The target is dihydrofolate reductase from Actinomycetota, an enzyme of folate metabolism. The site spans helices and loops, mixing nonpolar side chains with charged ones.

Target sequence: MKLIAIAIVAANGVIGDGVDQPFKFSEDFARFKRVTMGHPLIMGRKTFDSMGLLPGRFSIVITRTPEKLDFPLDKKGTPRAIAVSSLEEAIGEASKRADVAYVLGGGQIYRAAMDYLDEIDLTEVPKDAEGTVTFPELGVQWQEVSREPRSEFDFVTYRRAL

Starting binder, a 68-residue minibinder: MEYKMVKLSKEEVEKLLKMSKKELKEFVIKQQEKGIQLRPENPNDYSEEIEKLVDLFMGTTIEELKNQ

Predicted structure:
Amino acid sequence: MKLIAIAIVAANGVIGDGVDQPFKFSEDFARFKRVTMGHPLIMGRKTFDSMGLLPGRFSIVITRTPEKLDFPLDKKGTPRAIAVSSLEEAIGEASKRADVAYVLGGGQIYRAAMDYLDEIDLTEVPKDAEGTVTFPELGVQWQEVSREPRSEFDFVTYRRAL
Amino acid sequence: MEYKMVKLSKEEVEKLLKMSKKELKEFVIKQQEKGIQLRPENPNDYSEEIEKLVDLFMGTTIEELKNQ
């Protein structure tokens, strides 16, 4: 299974607090929907509380207390999401369901995921933002493989070089 | 275009669910032209009707809405 992080990031590395993003662009939100459609989404509890269930995408919510979450059922009686207590459990659940999964954050989740990620999809905004939560520093093992310029940001893909 | 996310109350969601598909699409386009994207305040209250509403609100561009 291919594991991809997706985030919007300021020039100073800020991504917000896992609940609210520093920048909100309609084109970025539309791209997020398009690329994630049909894939499992791995996220922390705070990100799930902010975003909620998304059509066509199965949510895997990392929380210390998974037994405290109940999720609605679809038409077939299958839960629309599950809760797990670790990133490793979340990756395992995603791999049962798909060949590609997305990690949505927040910051602690991105940091825990770095050693498992195959790709990082960033929306890079060339402006600083206020906030204490940052995306992890990309080490030299991460190589830029594409950049799609837009008027107020770039869509950038990084892959692990090994 | 930058947008602001606006949370809809349960009562506001219920009002929108009574609109026709055409009326709802036109309403969403008007909000997005103002830089507003909408979501239910409690997005975990899942039904088929809420799912369709969320699909229309979140991450659908004005161009996509017009090109139905």

All structures and binding outcomes here are computed, not measured. Each design mutates the running best, initially the starting binder. Residues belong to the binder unless marked as the target's.

The first design changes E to D at position 48 and E to L at position 51. These helical glutamates form salt bridges with target K75 and R80, respectively. True or false: the mutations favor binding.

Prediction: False; they strongly disfavor it. No reliable pose emerges. Shortening one acid and removing the other may undo both charge pairs.

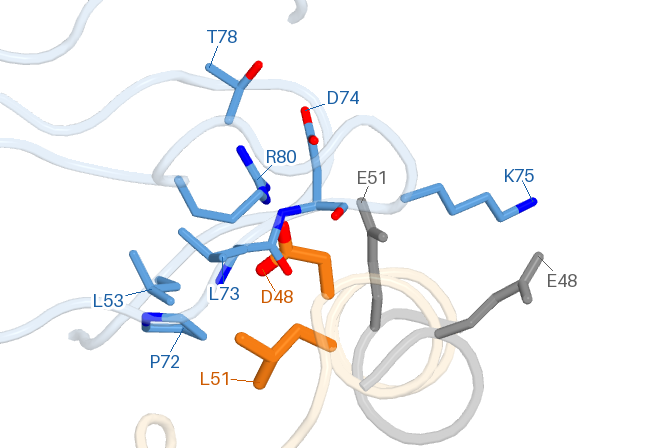
E48D and E51L overlaid on the earlier pose near target K75 and R80, with old side chains gray, new ones orange and target residues blue. Each close-up shows one of several predicted models, with close polar atoms joined by dashes; some don't hold up in repeat predictions, and the text doesn't count them.

Next come Y to L at position 46, a loop residue against target L53 and P72, and E to P at position 48, the partner of target K75. Is this a tighter or a looser binder?

Prediction: Tighter, and it becomes the running best. L46 keeps only the L53 contact, and P48 rests against target K75 without a salt bridge. E64 gains one with target R34, while Q37 slips off target F29. Proline may steady the start of its helix, though neither mutation is tested alone.

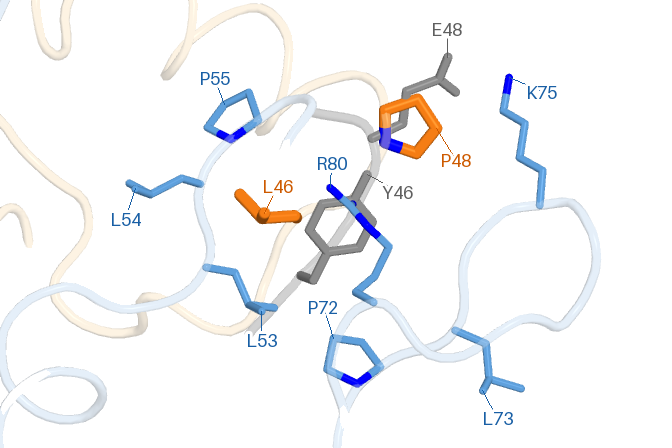
Y46L and E48P beside target L53, P72 and K75.

What verdict would you give D to N at position 45, a loop residue with no lasting target contact, plus P to D at position 48, against target K75?

Prediction: Very unfavorable. Yet D48 restores the salt bridge, and N44 gains a hydrogen bond to the backbone of target L53. The contacts do not explain the decline.

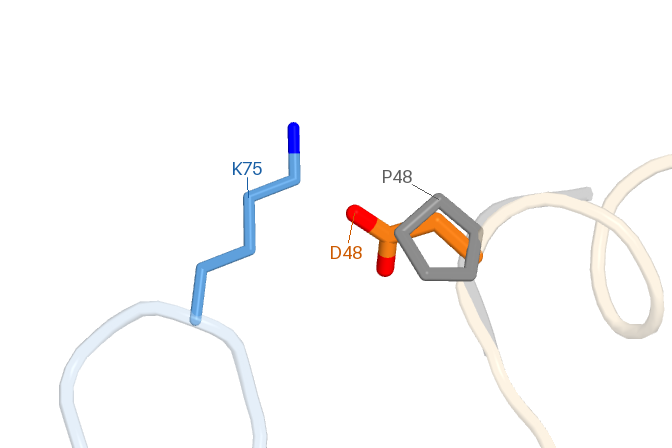
P48D beside target K75.

Consider M to L at position 1 and D to M at position 55. M1 hydrogen-bonds to target S26 through backbone, while helical D55 pairs with target K33 and touches target P55. Would binding remain the same?

Prediction: No, it would fall sharply. The complex cannot be placed with confidence, perhaps because methionine offers the lysine no countercharge.

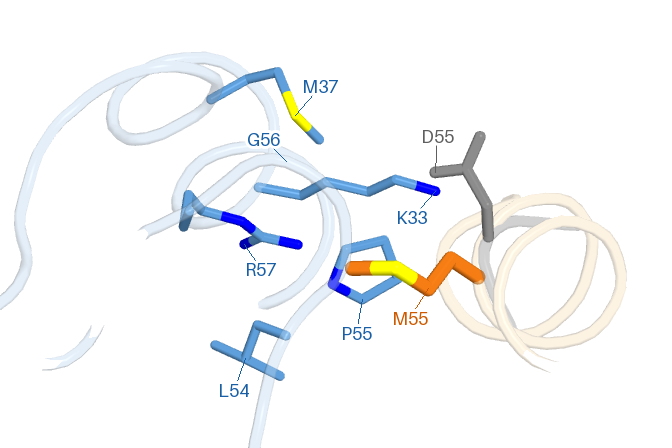
D55M overlaid on the earlier pose near target K33 and P55.

E2 lies against target F25, near the like charge of target E152, and L46 touches target L53. Do E to I at position 2 and L to I at position 46 cost any binding?

Prediction: Yes, a great deal. The pose becomes uncertain despite the removal of a possible repulsion. Isoleucine's branching near the backbone may suit either loop poorly.

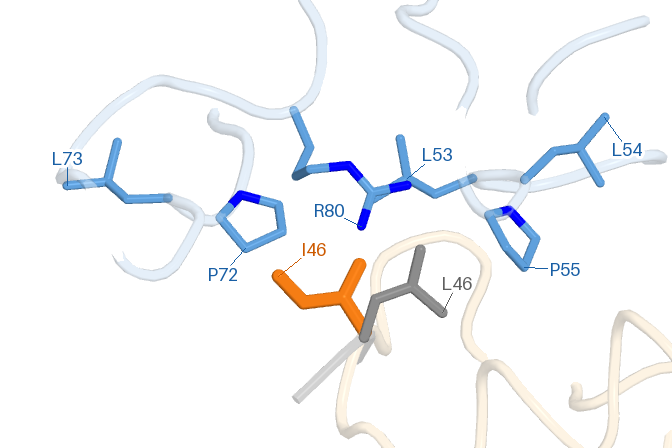
L46I near target L53, L54 and P55.

Now take Y to K at position 3 and D to N at position 55. Y3 nestles against target K24, F25, S26 and F29, and D55 pairs with target K33. Is this the better binder?

Prediction: No, it is far worse, with no dependable pose. Losing both a broad aromatic surface and a charge pair is a plausible cause.

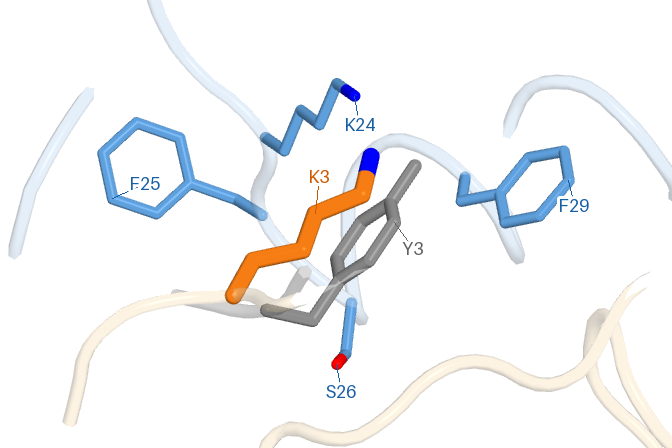
Y3K overlaid on the earlier pose among target K24, F25, S26 and F29.

On the binder's second strand, Q37 grazes target S26 and F29, and R39 hydrogen-bonds to the backbone of target S50. True or false: Q to V at position 37 with R to K at position 39 favors binding.

Prediction: False; it disfavors binding. V37 settles against target F29 and K39 keeps the hydrogen bond. However, M58 loses its hydrogen bond to target K33 and E64 its salt bridge to target R34, which may outweigh the added packing.

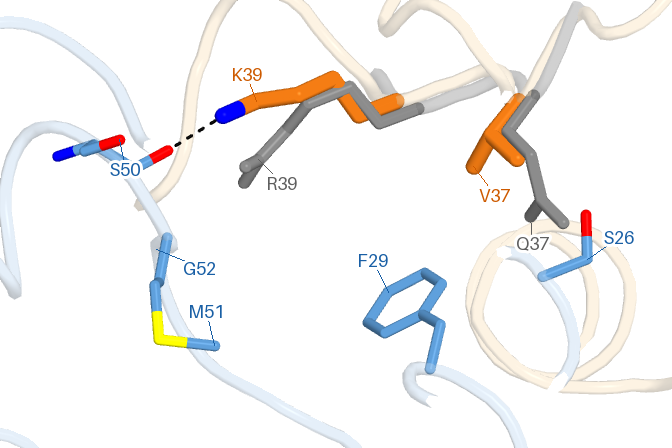
Q37V and R39K beside target S26, F29 and S50.

Do E to L at position 2, against target F25, and P to G at position 48, against target K75, make a tighter or a looser binder?

Prediction: Much looser. L2 retains its contact but G48 has none. Q37 and L46 gain packing, while M5 leaves target F29 and M58 loses its bond to target K33. Flexible glycine may unsettle the helix.

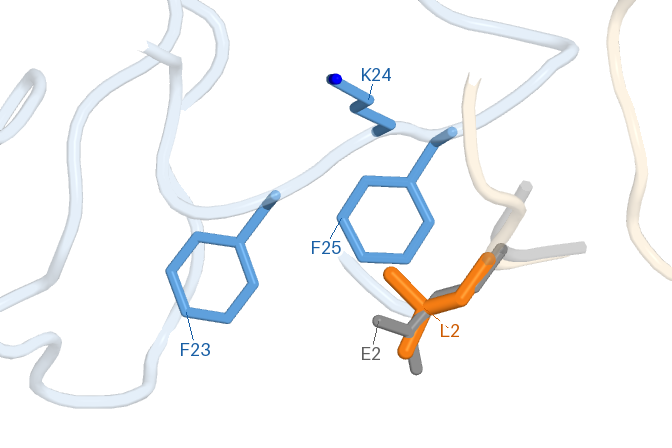
E2L beside target K24 and F25.

What is the verdict on K to D at position 7, a strand residue with no lasting target contact, plus E to D at position 64, the helical partner of target R34?

Prediction: Favorable, and this becomes the running best. D7 still makes no steady contact, and D64 gives up the salt bridge, only brushing target A30. Q37 returns to target F29 and T61 meets target S26, while M1 and T60 each lose a hydrogen bond. The binder may sit slightly differently, but the contacts give no clear explanation.

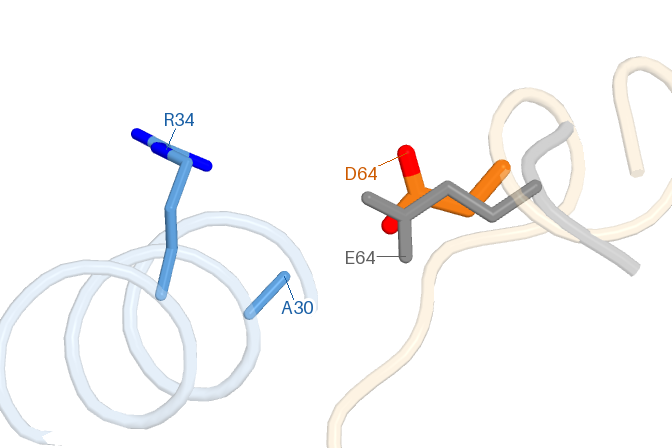
E64D near target A30 and R34.

Suppose the only differences are E to F at position 2, against target F25, and R to L at position 39, which bonds to the backbone of target S50. Would binding stay the same?

Prediction: No, it would drop steeply. No convincing pose forms. Leucine's side chain cannot donate a hydrogen bond, which may contribute.

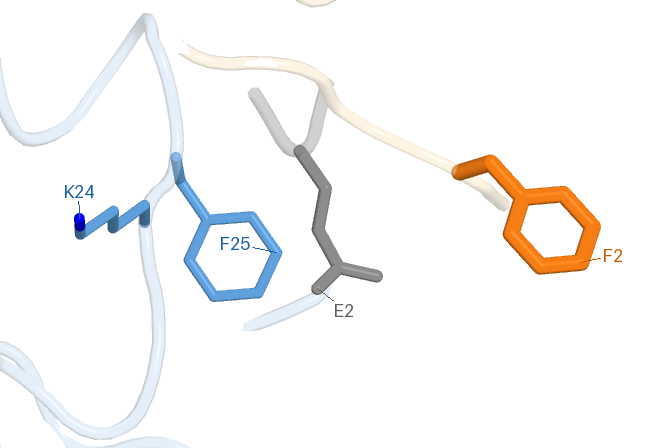
E2F overlaid on the earlier pose near target K24 and F25.

Is there a cost to R to L at position 39, the partner of target S50, with T to H at position 61, a loop residue against target S26?

Prediction: Yes, a large one, and the pose is unresolved. Leucine again removes the donor, and histidine may crowd the serine.

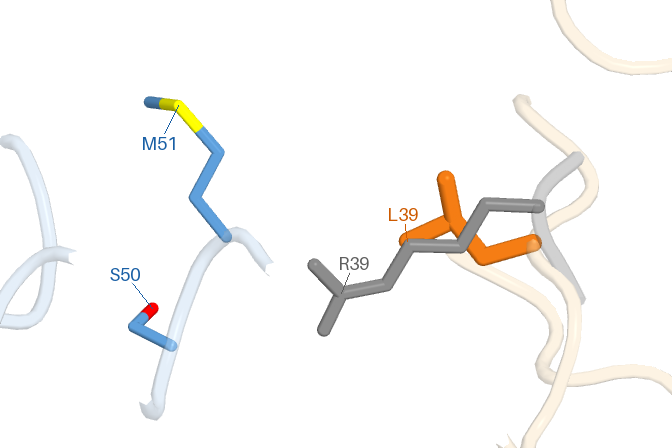
R39L overlaid on the earlier pose near target S50 and M51.

E2 touches target F25, and loop residue G59 skims target F29, A30 and K33. Do E to I at position 2 and G to N at position 59 make the better binder?

Prediction: No, a far worse one, without a trustworthy pose. There may be little room for a side chain at position 59, though isoleucine could also be responsible.

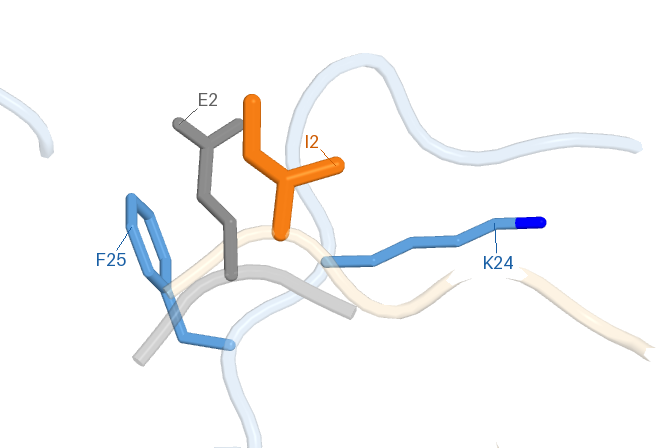
E2I overlaid on the earlier pose near target K24 and F25.

M1 and Y3 form backbone hydrogen bonds with target S26 and K24, respectively, and Y3 also lies against target F25 and F29. True or false: M to A at position 1 with Y to F at position 3 favors binding.

Prediction: False; binding falls greatly and the pose is uncertain. Both new residues could still make backbone bonds, so the earlier contacts leave this unexplained.

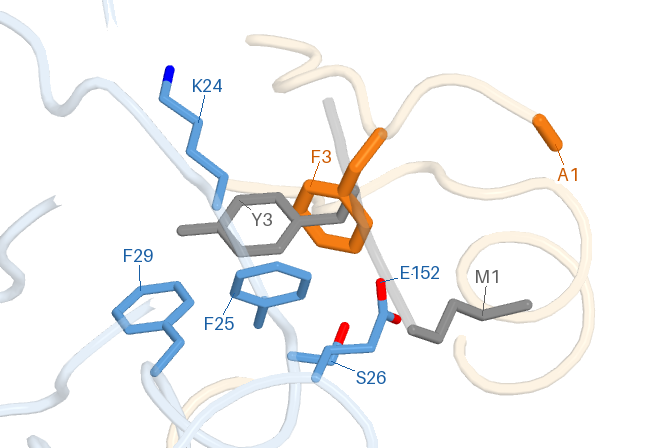
M1A and Y3F overlaid on the earlier pose near target K24, F25, S26 and F29.

Q37 now hydrogen-bonds to target S26 and touches target F29, while D45 has no steady partner. Is binding tighter or looser with Q to L at position 37 and D to N at position 45?

Prediction: Much looser, with no reliable placement. Leucine cannot replace the amide's hydrogen bond, and D45 may help shape its own loop.

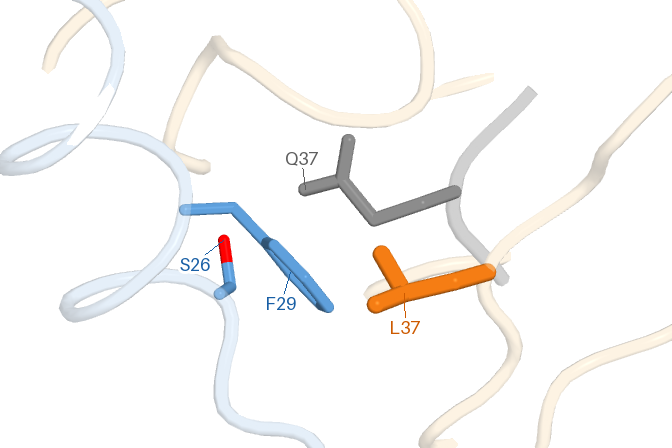
Q37L beside target S26 and F29.

How would you judge M to L at position 1, bonded to target S26, plus N to R at position 44, which touches target F48 and L53 and bonds to the latter's backbone?

Prediction: Very unfavorable. The pose is undetermined, possibly because a long, charged arginine fits this largely nonpolar spot poorly.

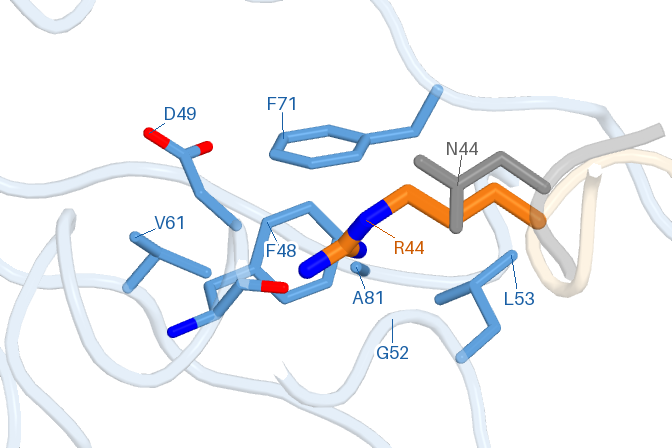
N44R overlaid on the earlier pose near target F48 and L53.

Q37 and R39 hydrogen-bond to target S26 and S50, respectively. Would binding hold with Q to A at position 37 and R to L at position 39?

Prediction: No, it would decline sharply, leaving no credible pose. The strand loses both polar side chains, which probably anchor it.

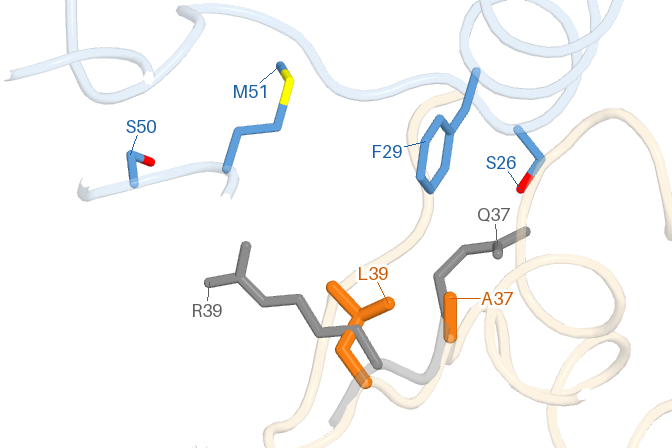
Q37A and R39L overlaid on the earlier pose near target S26, F29 and S50.

Does it cost anything to change E to R at position 2, near target F25 and E152, and Q to E at position 37, against target S26 and F29?

Prediction: Yes, a great deal, and the pose is unreliable. Arginine might complement target E152, but placing a charge against target F29 may cost more.

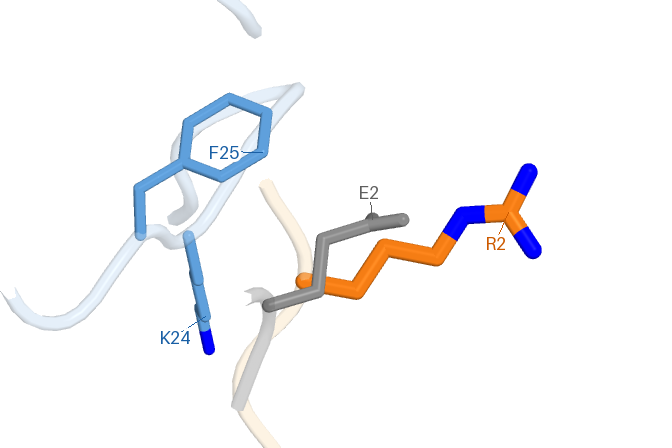
E2R overlaid on the earlier pose near target K24 and F25.

The best design overall carries K to D at position 7, Y to L at 46, E to P at 48 and E to D at 64. It is predicted to bind far better than the start, with a confident interface.

Final binder: MEYKMVDLSKEEVEKLLKMSKKELKEFVIKQQEKGIQLRPENPNDLSPEIEKLVDLFMGTTIEDLKNQ

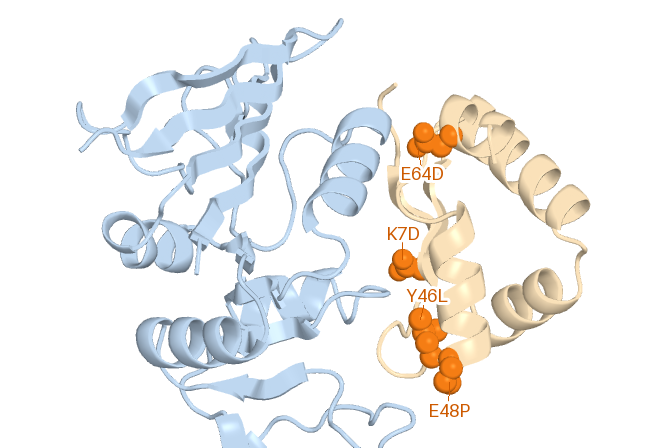
The final complex, with the target pale blue, the binder pale orange and mutated side chains as orange spheres.

Because mutations come in pairs, preferences at single positions remain inferences. The predictions favor keeping M1, E2 and Y3 along target K24 to S26, with Y3, M5, Q37 and M58 surrounding target F29. They favor hydrogen-bonding side chains at positions 37, 39 and 44, facing target S26, S50 and L53. Acids at 51 and 55 pair with target R80 and K33, and join V54 around target P55. Proline suits position 48, and salt bridges to target K75 and R34 appear dispensable.

The predictions argue against trading those hydrogen-bonding groups or the acids at 51 and 55 for nonpolar side chains, or adding bulk at 44, 59 or 61. Every design that replaces E2 also fares far worse, despite the like charge nearby.